# An antibody Fv against a Rieske domain

A tryptophan sits in a loop among acidic side chains, the most distinctive residue of this site on our target, a Rieske 2Fe-2S domain-containing protein from Pseudomonadota. All structures and binding outcomes here are computed, not measured.

Target sequence: MLEKICSVDDVWEGEFVEFSLTDFDVLIVHADDGSFHAFESKCPHQDQTLGDASFEGNILTCPAHLWQFDVLTGKGVNPTGCKLKGFSCVVKDDEVYVDTDVLIEIG

Starting Fv: VH: QVQLVQSGAEVKKPGASVKVSCKAFGWKLRNNTIHWVRQAPGQGLEWVGWIKIYNVETNYAQKFQGRVTMTRDTSISTAYMELSRLRSDDTAVYYCARDGQKYKALRIWGQGTMVTVSS VL: DIQMTQSPSSVSASVGDRVTIACRASESISDYLNWYQQRPGKAPQLLIYAADKRPSGVPSRFSGSGSGTDFTLTINSLQPEDFATYYCQQSDSDRFTFGGGTKLEIK

Computed backbone of the complex, before any changes:
């Protein structure tokens, strides 16, 4: 089921914001190409929140061991074998919606 | 709905301190910069300073250096500004606001907290 | 600190008019110039960021221009709700500064 998370203006280009949902936390990412993405706020390496991550040039860097992810694909950049848990993310009428029951296939 | 909600109005005597809270609703206050801006009655906006929430780095306007302290508590998504050694010309509405990381513009503002300093 | 000078300090205009407000920085701030609208008794609201960018939800009658030291806010076809005070603000420095404000009054 789609849930309204925020307005498009709540997450500006080159920014991510962490939101609490009923059962877990989600990152909403507004990438440099204008696209929106949603990921579980959990580093796949360890049970570490991504809320404290750094973000530059579409690269999300987890603070624990500096694992890096490309937010356009959800794939690890360093190391390359890891990936984020992504969700369906839709923008409608300037609102950002996420369906946490629909996982995005990350290659 | 993303919003910042501030603590209620305060009346203080000269020489006292005041601590204003700014709580984030609708998102988790973690990787953000929170600014404080004040406005004396009938006057313009005056920047007080900012705090980076994730590492508690601060930067204060020169005139407030030594009298202002900005802190936060991420467990309750709240930022604070404390102003000490109050004097009558500190009477103002104090706003908190979140900047946008890339463009550093203040998009999300709290409703303001009136601080009155009188004897 | 970077000084921001706004002019005029006030302006009287009628519904339907075009108004321009100027802002000058004491040194180059590139395009790190923001405009805010403040209605009486309310918190300021972001109107324009990065000199010429308009957030969603801000009417298209508002536009910004300029770079370096000289910036302009233009309001086309004034509406009753536009009678407010307008502030420019630089974000080029780590220490933000605001202009003195321009009060827009109904004629």
């Amino acid at each position: 089921m789609l849930e309204k998370i925020c307005s498009v203006d709540d997450v500006w280009e080159g920014e991510f914001v962490e939101f609490s949902l009923t059962d877990f936390d989600v990152l909403i990412v507004h990438a440099d190409d204008g696209s929106f993405h949603a990921f579980e706020s959990k580093c796949p390496h360890q049970d570490q929140t991504l809320g404290d991550a750094s973000f530059e040039g579409n690269i999300l860097t987890c603070p624990a061991h500096l694992w890096q992810f490309d937010v356009l694909t959800g794939k690890g950049v360093n190391p390359t074998g890891c990936k984020l848990k992504g969700f369906s993310c839709v923008v409608k009428d300037d609102e950002v919606y996420v369906d946490t029951d629909v996982l995005i296939e990350i290659g | 709905q993303v919003q910042l909600v501030q603590s209620g109005a305060e009346v203080k005597k000269p020489g006292a301190s005041v601590k204003v809270s700014c709580k984030a609703f609708g998102w988790k206050l973690r990787n953000n910069t929170i600014h404080w801006v004040r406005q004396a009655p009938g006057q313009g906006l005056e920047w007080v300073g900012w705090i980076k929430i994730y590492n508690v780095e601060t930067n204060y306007a020169q005139k407030f250096q030594g009298r202002v302290t900005m802190t936060r508590d991420t467990s309750i998504s709240t930022a604070y500004m404390e102003l000490s050694r109050l004097r009558s010309d500190d009477t103002a509405v104090y706003y908190c606001a979140r900047d946008g990381q890339k463009y550093k513009a203040l998009r999300i503002w709290g409703q303001g907290t009136m601080v009155t300093v009188s004897s | 600190d970077i000084q921001m000078t706004q002019s005029p300090s006030s302006v009287s205009a009628s519904v339907g008019d075009r108004v321009t407000i100027a802002c000058r920085a004491s040194e180059s701030i590139s395009d790190y110039l923001n405009w805010y609208q403040q209605r009486p008794g309310k918190a300021p609201q972001l109107l324009i960021y990065a000199a010429d960018k308009r957030p969603s939800g801000v009417p298209s009658r508002f536009s910004g221009s300029g770079s370096g030291t000289d910036f302009t806010l233009t309001i086309n076809s004034l509406q009753p709700e536009d009678f407010a005070t307008y502030y420019c603000q630089q974000s080029d420095s780590d220490r933000f500064t605001f202009g003195g404000g321009t009060k827009l009054e109904i004629k």

Numbering runs sequentially along each chain, not by an antibody scheme. Binder residues are marked heavy-chain or light-chain. Each variant is made from, and compared with, the running best, initially the starting Fv.

## The heavy-chain loops and the light-chain framework

Q: Does heavy-chain Q101N, in CDR-H3, make the Fv a weaker binder?

A: No, predicted binding is about the same. The glutamine only grazes target G14, E15 and F55, and asparagine grazes E15 alone, so there seems little to lose. Glutamine stays.

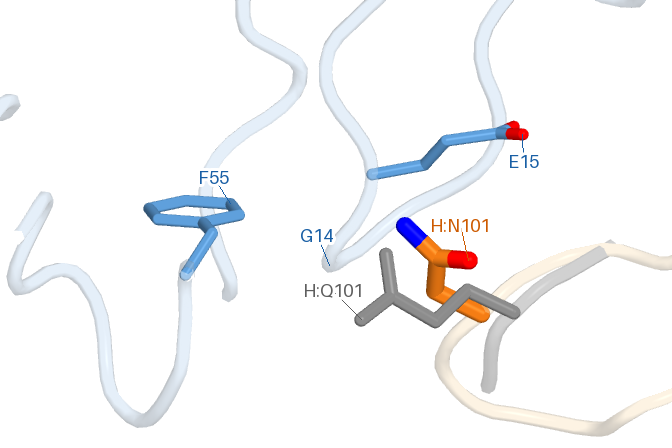
Heavy-chain Q101N near target G14, E15 and F55, with the old side chain gray, the new one orange and target residues blue. In every panel, a dashed line is a polar contact in that particular model; only those that persist from model to model count as bonds in the text.

Q: Is heavy-chain W27Y, in CDR-H1, likely to harm binding?

A: No, it is predicted to be neutral. Either ring rests on target strand residues V17 and F19, which suggests that a smaller aromatic can cover this hydrophobic patch. Heavy-chain K102 and Y103 lose their bonds to target E13 at no evident cost. Tryptophan stays.

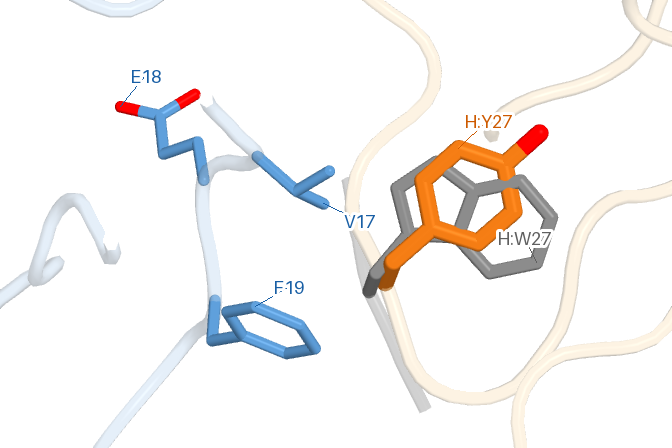
Heavy-chain W27Y beside target V17, E18 and F19.

Q: Does light-chain Y49V, in the framework, favour binding or disfavour it?

A: It disfavours binding in the prediction and is dropped. Tyrosine lies against target W12, which valine may be too short to reach, though the modelled complex is too uncertain to show this.

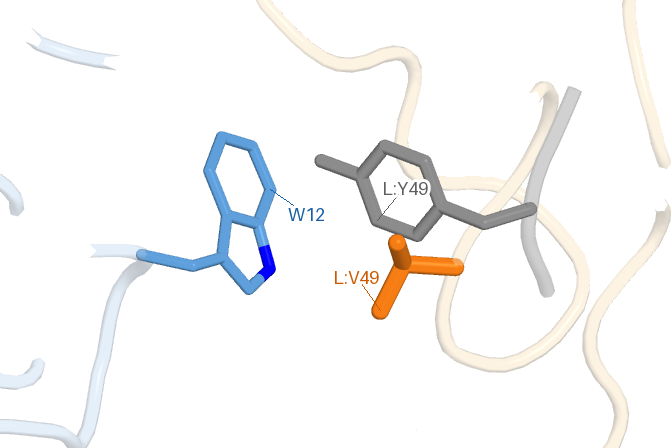
Light-chain Y49V beside target W12.

Q: Is heavy-chain N31I, in CDR-H1, a gain-of-affinity substitution?

A: No, it reduces predicted affinity. Asparagine touches target F16 and hydrogen-bonds to the backbone of target A53. The variant cannot be placed reliably, but an isoleucine side chain cannot form that bond, a plausible reason for the loss. Asparagine stays.

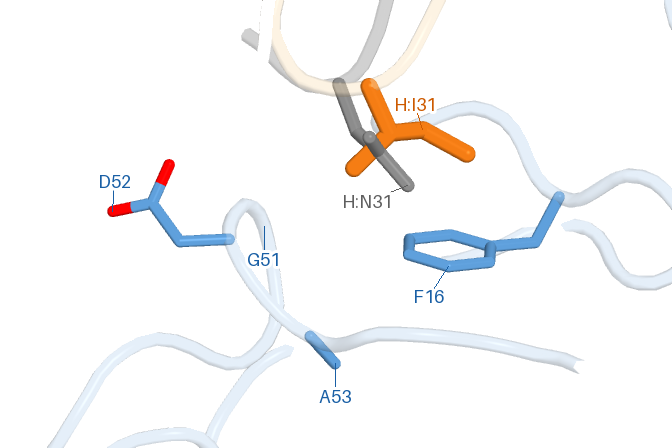
Heavy-chain N31I near target F16, G51, D52 and A53.

Q: Does heavy-chain W27F + R107I affect how the Fv binds?

A: It seems to: predicted binding weakens greatly, and the pair is dropped. Before, the tryptophan covers target V17 and F19, while the CDR-H3 arginine lies against target W12 and forms a salt bridge with D9. Afterwards, no dependable arrangement emerges. Losing a positive charge on this acidic surface may matter, but neither substitution is tested alone.

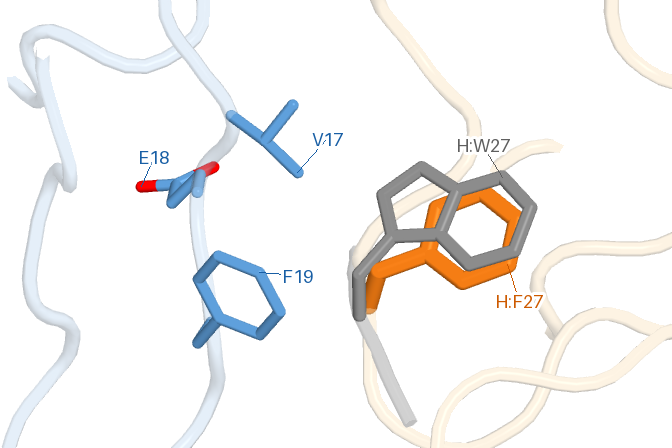
Heavy-chain W27F beside target V17, E18 and F19.

## The acidic rim and the tryptophan loop

Q: Does heavy-chain R30N + light-chain S56R hurt binding?

A: No, it is predicted to help, and the pair enters the running best. In CDR-H1, salt bridges to target E18 and D52 give way to a hydrogen bond with E18, while contact with G51 persists. In CDR-L2, serine's hydrogen bonds to target D9 give way to an arginine that touches V8 and forms salt bridges with D9 and D94. That charge pairing may outweigh the losses, which include the CDR-H3 bonds to target E13, but this variant cannot apportion credit.

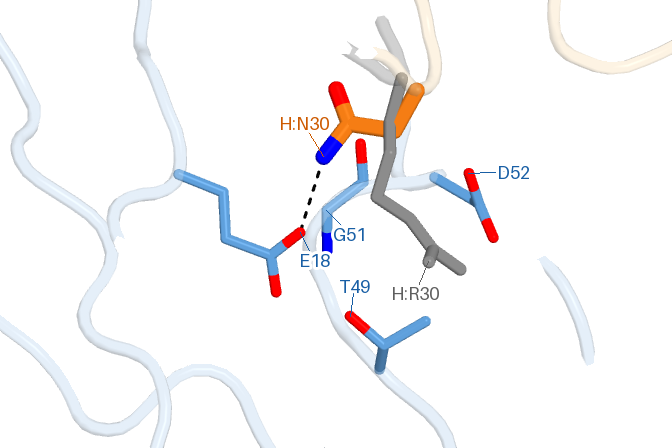
Heavy-chain R30N near target E18, T49, G51 and D52.

Q: Does light-chain Y49W make the Fv a weaker binder?

A: Yes, it is modelled as weaker, so tyrosine stays. The larger ring loses the packing against target W12 and finds no stable replacement. At target E15, heavy-chain R98 gains a salt bridge while heavy-chain Q101 loses a backbone hydrogen bond. With valine also worse, this position appears to need a particular fit.

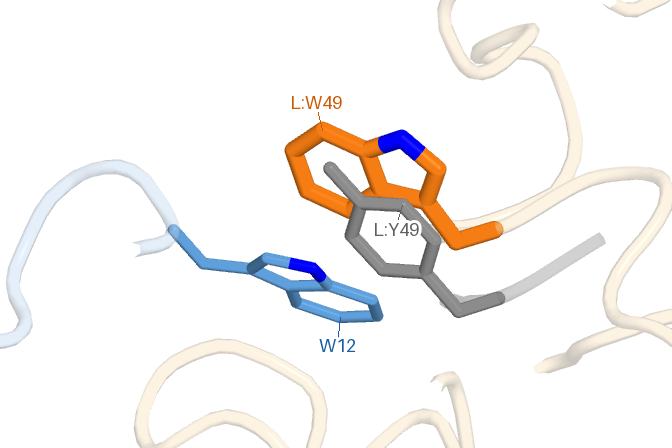
Light-chain Y49W beside target W12.

Q: Is heavy-chain G100Y, in CDR-H3, likely to be harmful?

A: No, it is predicted to be beneficial and is carried forward. Glycine hardly reaches target E15, whereas tyrosine presses against W12 and E15 and hydrogen-bonds to the backbone of E13. It probably fills vacant space with a ring capable of both packing and polar contact. Elsewhere, heavy-chain V2, R98 and R107 gain contacts with target F19, E15 and D10 respectively, while heavy-chain Q101 loses its bond to E15.

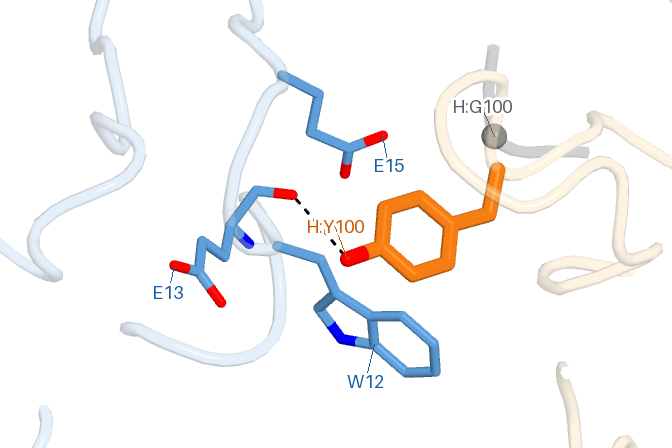
Heavy-chain G100Y with target W12, E13 and E15.

## The target strand and the base of CDR-H3

Q: Does heavy-chain G26R, in CDR-H1, favour binding or disfavour it?

A: It favours predicted binding and joins the running best. Glycine only brushes target F19, while arginine makes a backbone-to-backbone hydrogen bond with target S20. Among other shifts, heavy-chain K28 gains a salt bridge to target E18 and heavy-chain N31 loses a backbone bond to target G51. Since the arginine bonds through its backbone, the benefit may come from how the loop settles.

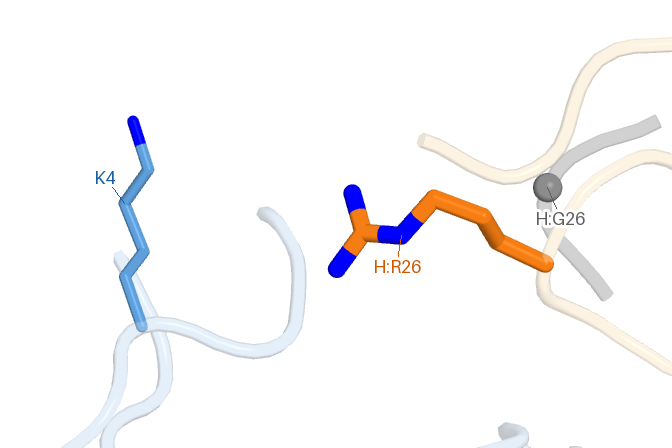
Heavy-chain G26R with target K4.

Q: Is heavy-chain D99L, in CDR-H3, a gain-of-affinity substitution?

A: Yes, computed affinity improves, and leucine is kept. Both residues merely skim target E15, so the contacts do not explain the gain. Removing a negative charge near an acidic surface is one possibility.

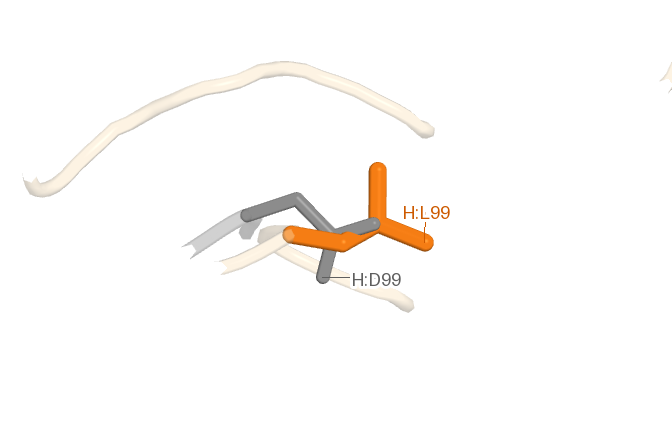
Heavy-chain D99L, with no target residue close enough to be drawn.

Q: Does heavy-chain L99F affect how the Fv binds?

A: It seems to: predicted binding weakens sharply, so leucine stays. Phenylalanine loses even the faint contact with target E15. Heavy-chain Y103 gains packing against target W12, but heavy-chain N31 and R98 lose hydrogen bonds to the target backbone at A53 and F16. The bulky ring may displace the surrounding loops.

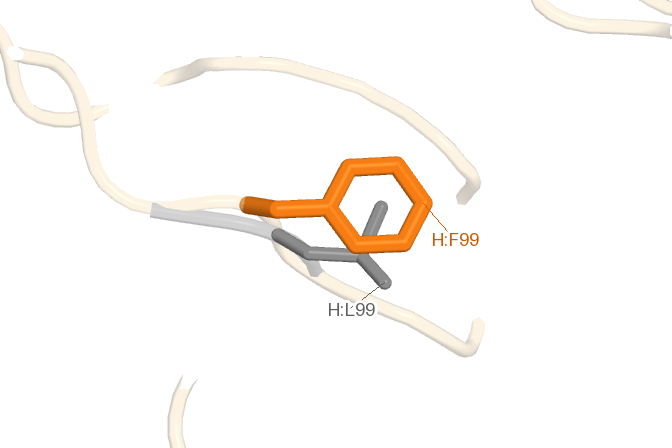
Heavy-chain L99F, with no target residue near enough to show.

Q: Does heavy-chain K28N + L99G hurt binding?

A: Yes, it hurts predicted binding, and neither substitution is kept. In CDR-H1, asparagine preserves the backbone pairing with target E18 but trades salt bridges to E18 and D25 for hydrogen bonds to E18 and S20. Glycine, like leucine, scarcely meets target E15, while heavy-chain V2 and R98 lose contacts with target V17 and F16. Lost charge, a looser CDR-H3 or both could be responsible.

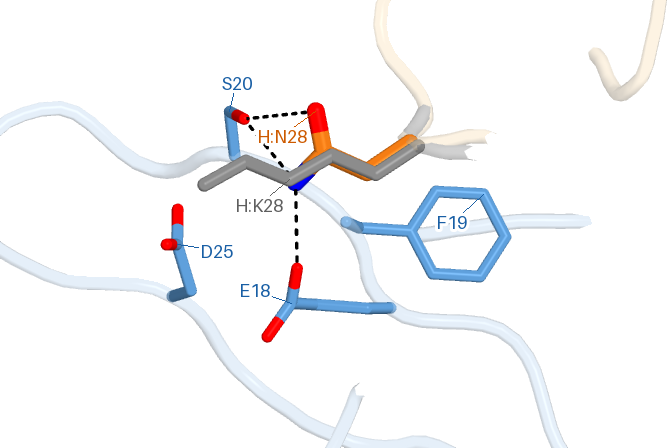
Heavy-chain K28N near target E18, F19, S20 and D25.

## The charged side chains of CDR-H1 and CDR-H3

Q: Does heavy-chain N30R make the Fv a weaker binder?

A: No, modelled binding is essentially unchanged, and asparagine stays. Arginine replaces the hydrogen bond to target E18 with a salt bridge and adds contact with T49 and D52, but heavy-chain R26 and R98 lose bonds to the target backbone. This neutral reversal suggests that light-chain S56R drives the earlier paired gain, although the background now differs.

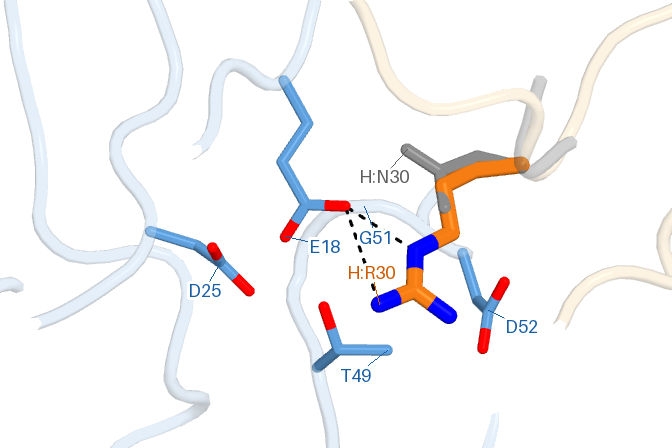
Heavy-chain N30R near target E18, D25, T49, G51 and D52.

Q: Is heavy-chain K102Y, in CDR-H3, likely to harm binding?

A: Yes, it is predicted to be harmful, so lysine stays. Lysine forms a salt bridge with target D32, whereas tyrosine only grazes E13 and D32. This acidic corner appears to prefer a positive charge to a ring.

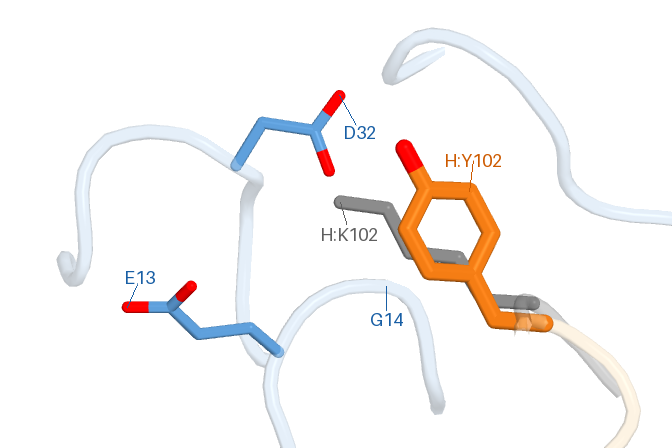
Heavy-chain K102Y near target E13, G14 and D32.

Q: Does heavy-chain K28R favour binding or disfavour it?

A: Neither, the prediction suggests, and lysine remains. Arginine retains the backbone bond and packing with target E18 and the salt bridge to D25, losing the bridge to E18. Either positive side chain seems to serve.

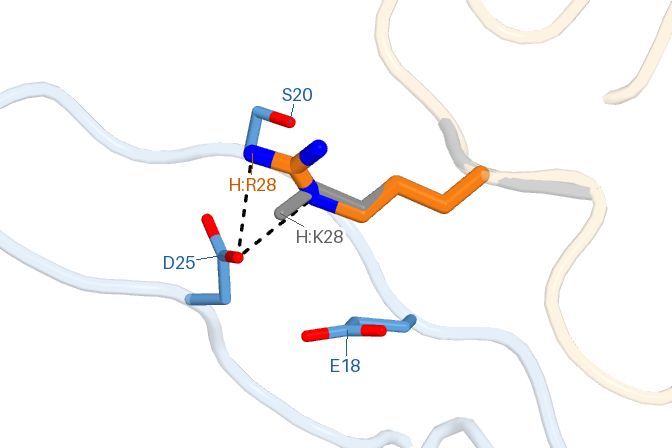
Heavy-chain K28R near target E18, S20 and D25.

## The whole interface

The best design carries heavy-chain G26R + R30N + D99L + G100Y and light-chain S56R. It is predicted to bind far better than the start, with a confidently modelled interface.

Final Fv: VH: QVQLVQSGAEVKKPGASVKVSCKAFRWKLNNNTIHWVRQAPGQGLEWVGWIKIYNVETNYAQKFQGRVTMTRDTSISTAYMELSRLRSDDTAVYYCARLYQKYKALRIWGQGTMVTVSS VL: DIQMTQSPSSVSASVGDRVTIACRASESISDYLNWYQQRPGKAPQLLIYAADKRPRGVPSRFSGSGSGTDFTLTINSLQPEDFATYYCQQSDSDRFTFGGGTKLEIK

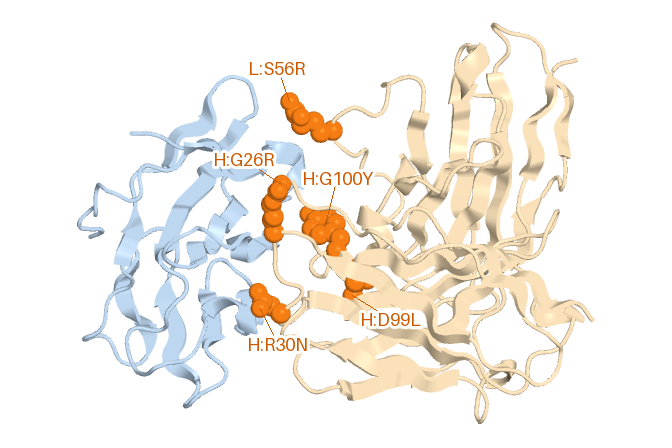
The final complex, with the target pale blue, the binder pale orange and side chains that differ from the start as orange spheres.

What does this target want from a binder? Around target W12, the predictions favour tyrosines at light-chain 49 and heavy-chain 100, with heavy-chain R107 alongside. Facing the acidic residues, they favour positive side chains: light-chain R56 at target D9 and D94, heavy-chain K102 at target D32, and lysine or arginine at heavy-chain 28 near target D25.

In CDR-H1, they favour arginine at heavy-chain 26, tryptophan or tyrosine at 27 over the target's hydrophobic strand, and a hydrogen-bonding asparagine at 31. Heavy-chain 99 does best with leucine despite scant contact, while 30 and 101 tolerate the alternatives tried.

The predictions argue against valine or tryptophan at light-chain 49 and, in the heavy chain, against isoleucine at 31, tyrosine at 102, aspartate or phenylalanine at 99, and the pairs W27F + R107I and K28N + L99G.